# Mutating a nanobody against ribonuclease HI

Target, ribonuclease HI from Bacteria candidate phyla: MKIVINFDGGCKNNPGPAAFAFKISFKEEFFTGGGFFKNSTNNRAEWSGLLYALREVQNRFTLKDLEIEIYSDSELVVKQLKRIYRVKDLELKKIFNEVNEILSQVKSFKIEHIPREENKECHKLVEEIFKREGF

Starting nanobody binder, numbered sequentially along the chain: QVQLQESGGGLVQAGGSLRLSCKASGIIFRSYVMTWYRQAPGKERELVALIYADGVWLTVDSVKGRFTISRDNVQNTVYLEMNNLKPEDTAVYYCNADNPGRGLNYWGQGTQVTVSS

Predicted starting complex, target first:
Amino acid sequence: MKIVINFDGGCKNNPGPAAFAFKISFKEEFFTGGGFFKNSTNNRAEWSGLLYALREVQNRFTLKDLEIEIYSDSELVVKQLKRIYRVKDLELKKIFNEVNEILSQVKSFKIEHIPREENKECHKLVEEIFKREGF
Amino acid sequence: QVQLQESGGGLVQAGGSLRLSCKASGIIFRSYVMTWYRQAPGKERELVALIYADGVWLTVDSVKGRFTISRDNVQNTVYLEMNNLKPEDTAVYYCNADNPGRGLNYWGQGTQVTVSS
């Protein structure tokens, strides 16, 4: 079964208040979700968008049957996930390790960089989350 | 004794708003995933929205942009703010508390939401 994940994250004052959002698409349906952290970074927020999307996929589907497509408009996140860039931050390394543990169990996955204009829905969700939290 | 008490349902015209509440007692609320389900007459119960203990949430496609789930871990209450209501939102809405790490799951008795055209 094919799963498509889009995600994004942002942070005010970096470090500072942070929000992340994700969209999980499958069979003509989708879920959207997100979260807010009182103090984080841009990079950790973006990675959190991916982590929580994959956790939700793991909770709802049998991983070994899944073909997952992952799209990000952050070159940094894509290069970190492809192991072109090293992940040195200790908190980010915990997220990286869990993401890779989940992805190691799927039938197949791919990770692609996309233009910002192709990720507008996640950007809009992040802004809506900041507004709800009063930022 | 565990109790989940829904409130805030009622009759509303299409385009209107309601806020559902579910007050929990007898559990350590902050250790539970809180979920809203709904069941229309003759239909299966379906997921609407959930919120994890750490505040991460999700909603289904049919209510995206219209419904907002939130929780207050001090008042042991989960909320569902429903805006721009449609007749197809008519259902009994159920609160659920789940702690999968302990295998514990509880249901409220439900609150009726009726949206007239």
């Amino acid at each position: 079964m094919k799963i498509v994940i889009n995600f994004d994250g942002g942070c005010k004052n970096n470090p500072g208040p942070a929000a992340f959002a994700f969209k999980i698409s499958f069979k003509e349906e989708f879920f959207t979700g997100g979260g807010f952290f009182k103090n984080s970074t841009n990079n950790r927020a973006e990675w959190s968008g991916l982590l929580y999307a994959l956790r939700e996929v793991q909770n709802r589907f049998t991983l070994k049957d899944l073909e997952i497509e992952i799209y990000s408009d952050s070159e940094l996140v894509v290069k970190q996930l492809k192991r072109i860039y090293r992940v040195k931050d200790l908190e980010l390394k915990k997220i990286f390790n869990e993401v890779n543990e989940i992805l190691s169990q799927v039938k197949s996955f791919k990770i692609e960089h996309i233009p910002r204009e192709e990720n507008k829905e996640c950007h809009k969700l992040v802004e809506e989350i900041f507004k709800r939290e009063g930022f | 004794q565990v109790q989940l008490q829904e409130s805030g349902g009622g009759l509303v015209q299409a385009g209107g708003s309601l806020r559902l509440s579910c007050k929990a007692s007898g559990i350590i609320f902050r250790s539970y995933v809180m979920t809203w389900y709904r069941q229309a007459p003759g239909k299966e119960r379906e997921l609407v929205a959930l919120i994890y203990a750490d505040g991460v949430w999700l909603t289904v496609d049919s209510v995206k942009g219209r419904f907002t789930i939130s929780r207050d871990n001090v008042q042991n209450t989960v909320y569902l703010e429903m805006n721009n209501l449609k007749p197809e939102d008519t259902a009994v809405y159920y609160c659920n508390a789940d702690n999968p790490g302990r295998g514990l799951n509880y249901w409220g008795q439900g609150t009726q939401v009726t949206v007239s055209s």

All structures and effects here are computed predictions, unconfirmed by experiment.

## V56->I

Should V56->I be considered a predicted gain-of-binding variant? No, it loses heavily. In the binder's CDR2, V56 rests against target F20 and Y52, whereas the mutant cannot be placed reliably on the target. Isoleucine adds just a methyl group, which suggests a snug site.

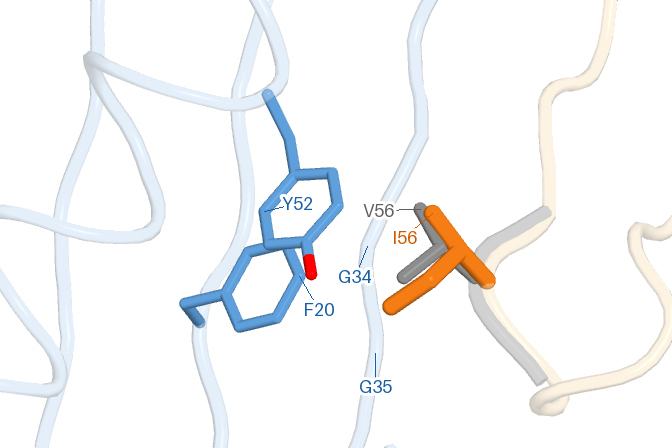
V56->I near target F20 and Y52, with the old side chain gray, the new one orange and target residues blue. In every panel, a dashed line is a polar contact in that particular model; some don't hold up in repeat predictions, and the text doesn't count them.

## L50->Y/L58->Y

Where does L50->Y/L58->Y land relative to the running best? Far below it in predicted binding. In CDR2, L50 only grazes target E56 and R60, while L58 packs against target F31 and E56. The mutant has no dependable binding mode. The larger rings may crowd the interface, but either mutation could be responsible.

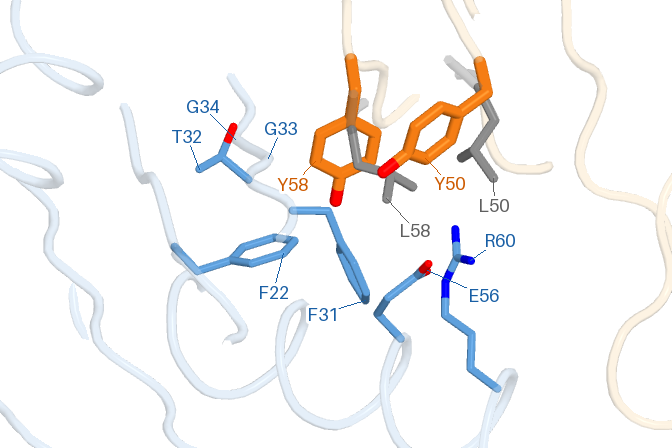
L50->Y/L58->Y beside target F22, F31, E56 and R60.

## W57->F

Is predicted binding lower or higher after W57->F? Much higher, and this mutant becomes the running best. Like tryptophan, F57 in CDR2 lies over target G33, G34 and I129 and pairs its backbone with G34. It gives up a further hydrogen bond to G34 but reaches target L125.

Binder T59 and D61 gain hydrogen bonds to target T32 and the F30 backbone, while binder D54 loses its bond to target Y52. Glycines leave a flat surface on a strand, and the smaller ring may sit on it more comfortably.

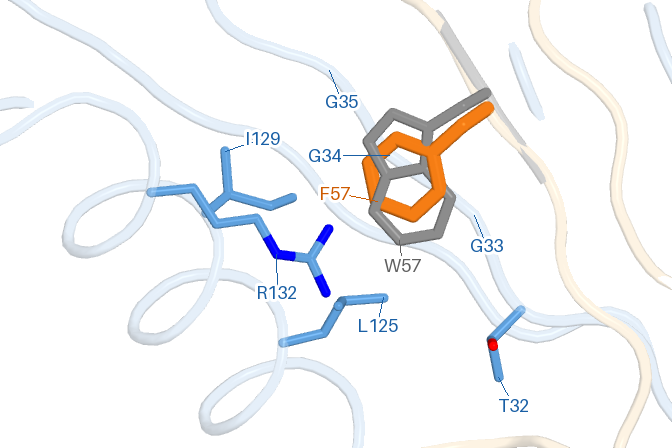
W57->F with target G33, G34, L125 and I129.

## D54->N/P100->K

Assume D54->N/P100->K were introduced. Is binding predicted to drop? No, it is predicted to rise, and both mutations are carried forward. In CDR2, N54 hydrogen-bonds to target Y52, which D54 now only brushed. In CDR3, K100 lightly touches target N59, where proline had no lasting contact. Binder T68 leaves target R132. Either new polar side chain might help, and the pair does not tell us which.

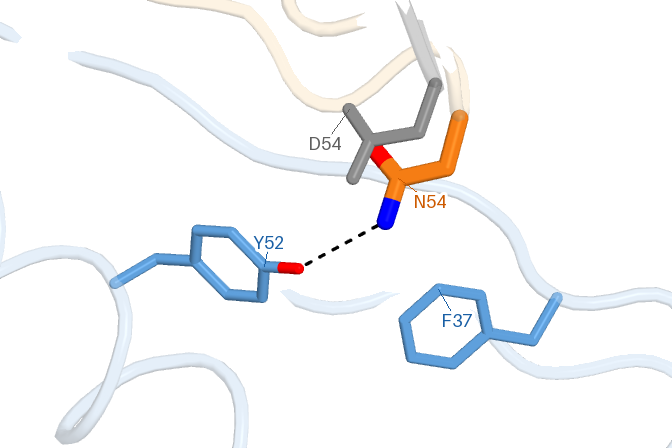
D54->N near target F37 and Y52.

## D98->N

Should D98->N count as a predicted gain of binding? No, it is about neutral and is set aside. Neither side chain at this CDR3 position holds a contact with the target, which may be why removing the charge matters little. Binder Y52 stops packing against target E56, at no evident cost.

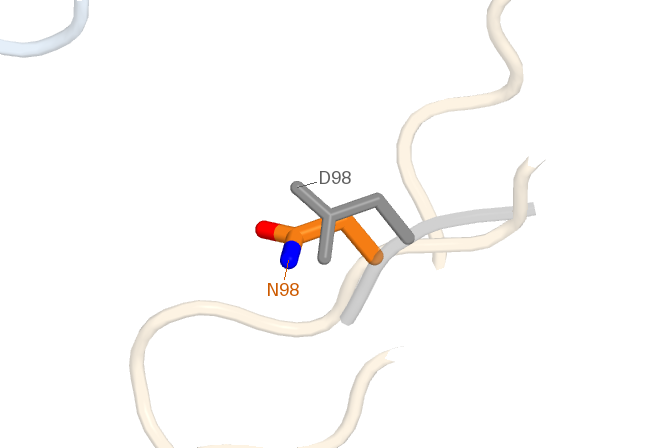
D98->N, with no target residue close enough to draw.

## N54->F

Where does the N54->F mutant land against the running best? Below it in predicted binding. The binder's hydrogen bond from N54 to target Y52 disappears, and phenylalanine finds no stable contact in exchange. Binder Y52 also loses its packing on target E56. Position 54 seems better served by a small polar group than by a hydrophobic ring.

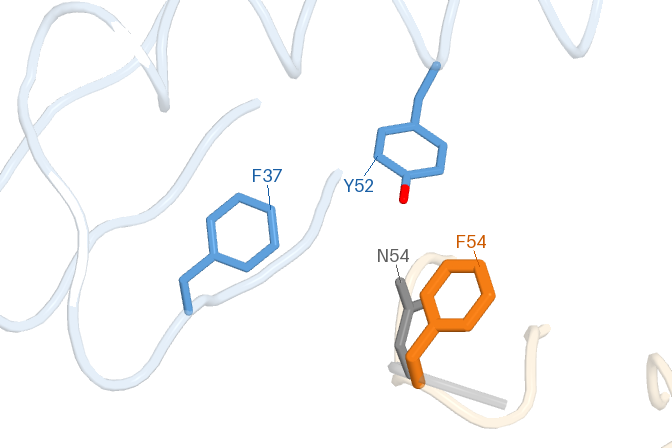
N54->F near target F37 and Y52.

## F57->M/K100->Y

Is binding computed to be lower or higher after F57->M/K100->Y? Much lower. Binder F57 covered target G33, G34 and I129, and K100 just reached target N59, but the mutant settles into no credible complex. Flexible methionine may be a poor substitute for a flat ring, although the tyrosine could also be at fault.

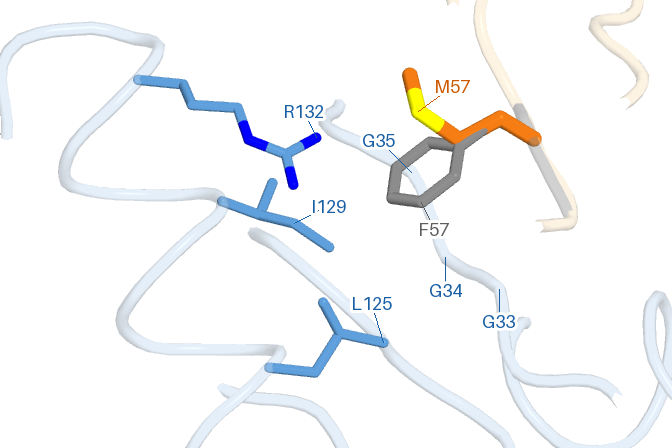
F57->M laid onto the earlier design's pose, near target G33, G34 and I129.

## F57->T

Suppose F57->T is introduced. Is binding predicted to drop? Yes, steeply. The mutant's position on the target becomes uncertain, and this time the change at binder position 57 is the only one. Threonine suits a strand, but is probably too short to cover target G33, G34 and I129 as the ring does.

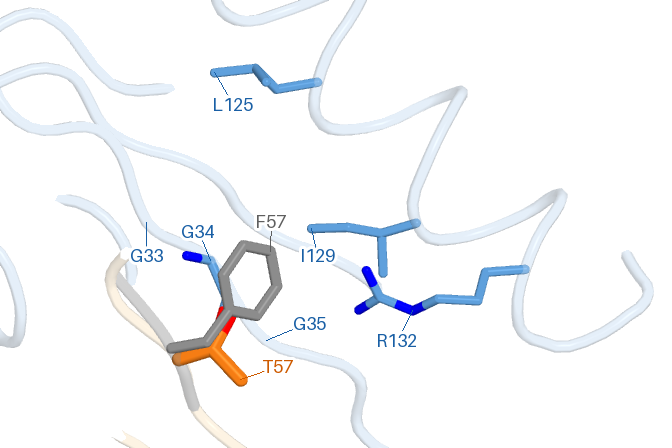
F57->T with target G33, G34, L125 and I129.

## G55->S/L58->I

Is G55->S/L58->I a predicted gain-of-binding variant? No, binding stays about level, and the running best stands. In CDR2, S55 skims target G34 as glycine did, and I58 keeps leucine's contacts with target F22, F31 and E56. A similarly sized hydrophobic residue appears acceptable there.

Elsewhere, binder Y52 trades packing on target E56 for a hydrogen bond to N59. Binder T68 regains target R132, and binder T59 loses a hydrogen bond to target T32.

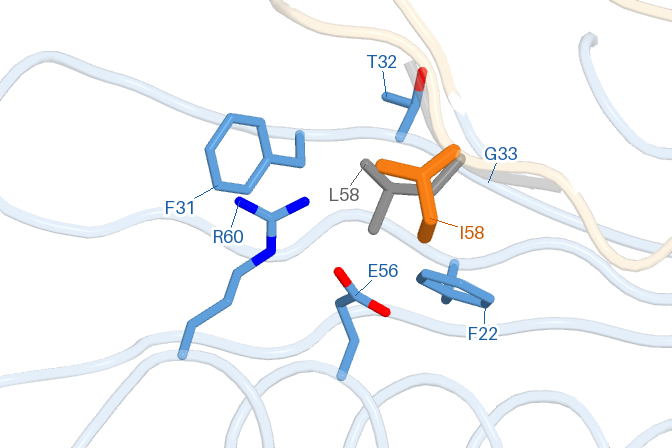
G55->S/L58->I, showing position 58 beside target F22, F31 and E56.

## A53->G/D98->N

Where does A53->G/D98->N fall relative to the running best? Above it in predicted binding, so both mutations are kept. Neither binder position contacts the target steadily before or after, and binder T59 loses a hydrogen bond to target T32, so contacts do not explain the gain. Since D98->N alone was neutral, the difference points to A53->G, at least alongside N98. Glycine may let the CDR2 turn bend more easily.

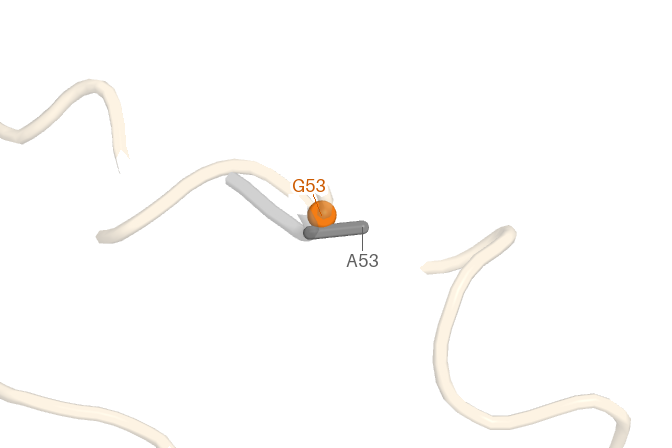
A53->G, with no target residue near enough to appear.

## F57->S

Does predicted binding end up lower or higher after F57->S? Far lower, and the mutation is discarded. Binder S57 still pairs its backbone with target G34, but the packing on G33, G34 and I129 is gone. Backbone pairing alone thus seems insufficient without a side chain covering this patch.

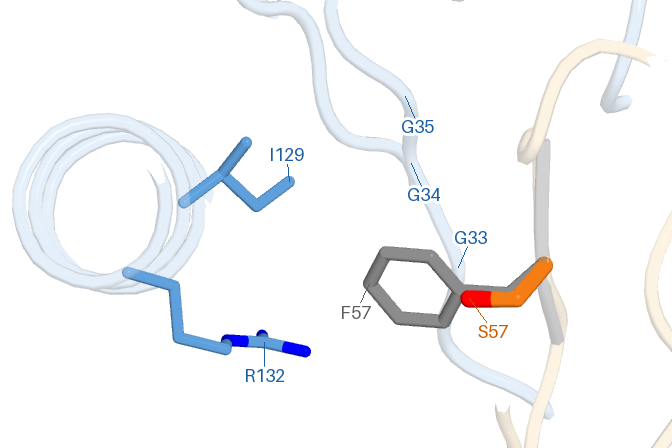
F57->S with target G33, G34 and I129.

## G55->Y/F57->Y

Assume G55->Y/F57->Y were made. Is binding expected to drop? Yes, sharply. Binder G55 sat at the edge of target G34, with F57 over G33, G34 and I129, and the mutant yields no trustworthy pose. Tyrosine keeps the ring at 57, but its hydroxyl may fit badly, or position 55 may not tolerate such bulk. The pair leaves both possibilities open.

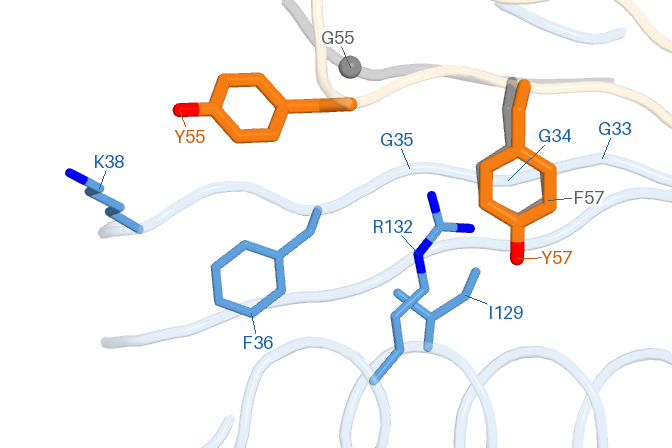
G55->Y/F57->Y near target G33, G34, G35 and I129.

## V56->A/F57->I

Should V56->A/F57->I be considered a predicted gain? No, it is a large loss, with no reliable docking. Alanine shortens the binder side chain that met target F20 and Y52, while isoleucine replaces the flat ring over target G33 and G34 with a branched shape. Both changes could spoil the packing, and their effects cannot be separated.

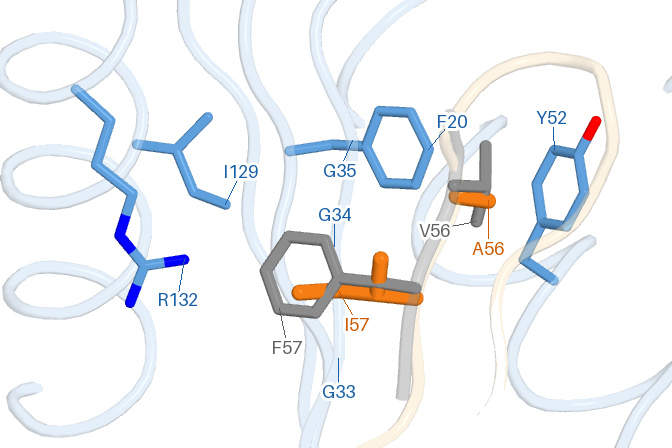
V56->A/F57->I laid onto the earlier design's pose, near target F20, G33, G34, Y52 and I129.

## L50->M/F57->D

Where does L50->M/F57->D land relative to the running best? Far beneath it in predicted binding. Binder L50 packed against target E56 and F57 against G33, G34 and I129, but no convincing arrangement emerges for the mutant. A short, charged aspartate on that largely nonpolar patch is a plausible cause, though methionine is untested alone.

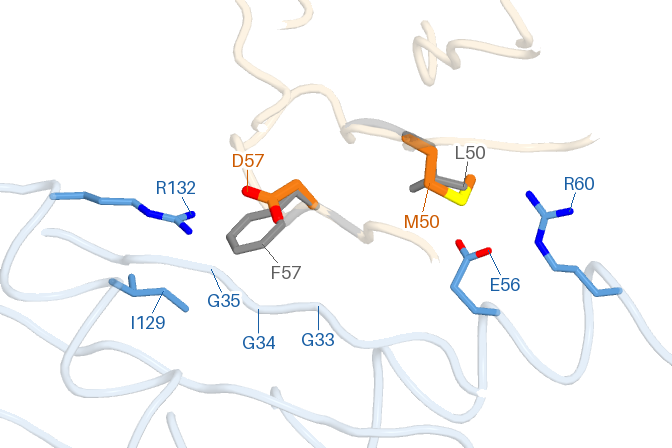
L50->M/F57->D laid onto the earlier design's pose, near target G33, G34, E56, R60 and I129.

## Y52->F

Is modelled binding lower or higher after Y52->F in the binder? Much lower. The binder's Y52, in CDR2, packs against the target's own Y52 and E56 and hydrogen-bonds to E56, whereas F52 hardly reaches E56. Binder L47 and L50 also lose their packing on target R60 and E56, although binder T59 regains its bond to target T32. Only a hydroxyl is removed, so that group probably anchors this side of the binder to the target helix.

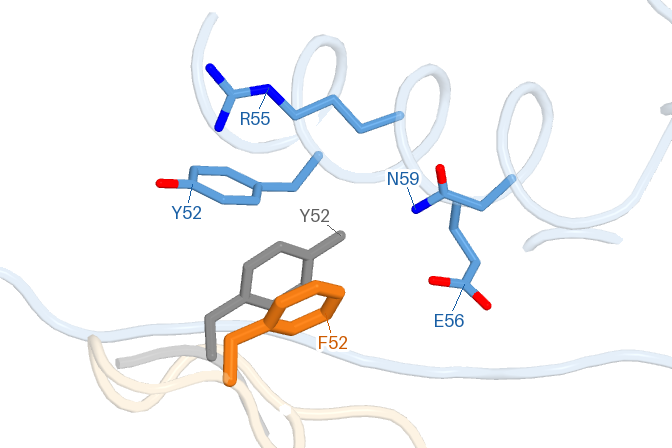
Binder Y52->F beside target Y52, R55, E56 and N59.

## L58->Q

Imagine L58->Q is introduced. Is binding predicted to drop? Yes, by a wide margin. Binder L58 nestles against target F22, F31 and E56, while the mutant has no well-defined placement. Isoleucine preserved those contacts earlier, so the likely problem is a polar amide against the phenylalanine rings.

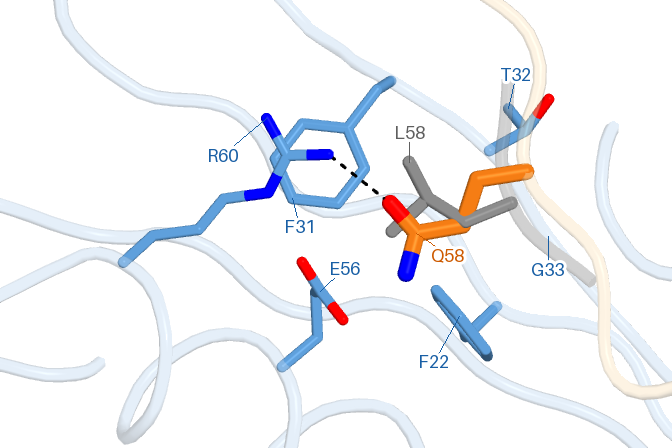
L58->Q beside target F22, F31 and E56.

## The final design

The best design overall carries A53->G/D54->N/W57->F/D98->N/P100->K. It is predicted to bind far better than the start, with a confidently modelled interface.

Final binder sequence: QVQLQESGGGLVQAGGSLRLSCKASGIIFRSYVMTWYRQAPGKERELVALIYGNGVFLTVDSVKGRFTISRDNVQNTVYLEMNNLKPEDTAVYYCNANNKGRGLNYWGQGTQVTVSS

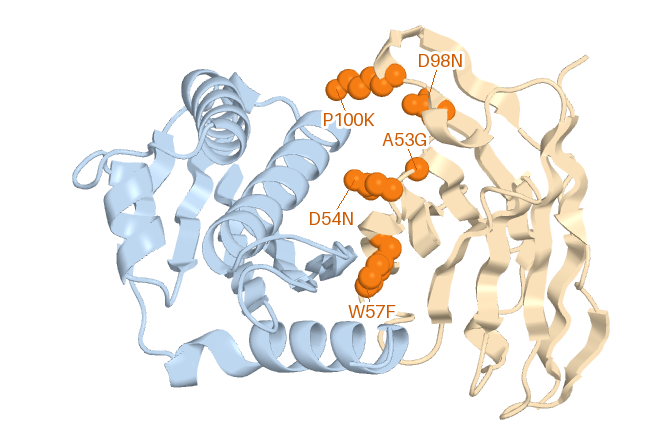
The whole final complex, with the target pale blue, the binder pale orange and side chains that differ from the start as orange spheres.

## What this target wants from a binder

The predictions favor a binder that lays a strand along the target's, with binder F57, T59 and D61 pairing their backbones with target G34, T32 and F30. Phenylalanine is the best residue tried at 57, plausibly because it lies flat over the glycines and meets target I129. On either side, the predictions favor valine at 56, against target F20 and Y52, and a hydrophobic residue of leucine's size at 58, against target F22 and F31.

Toward the target helix, they favor binder Y52 with its hydroxyl available for target E56, and a small polar residue such as N54 facing target Y52. Glycine at binder position 53 appears to help indirectly. Binder K100 hydrogen-bonds to target N59 in the final model, though its own contribution is unresolved. In the framework, L47 and V60 pack on target F31 and K64 forms a salt bridge with target E121, but none of these is tested by mutation.

The predictions argue against small polar residues at binder position 57, extra bulk at 56, a polar amide at 58, and phenylalanine at 52 or 54. Even a methyl added at 56 or a hydroxyl removed at 52 is predicted to cost a great deal.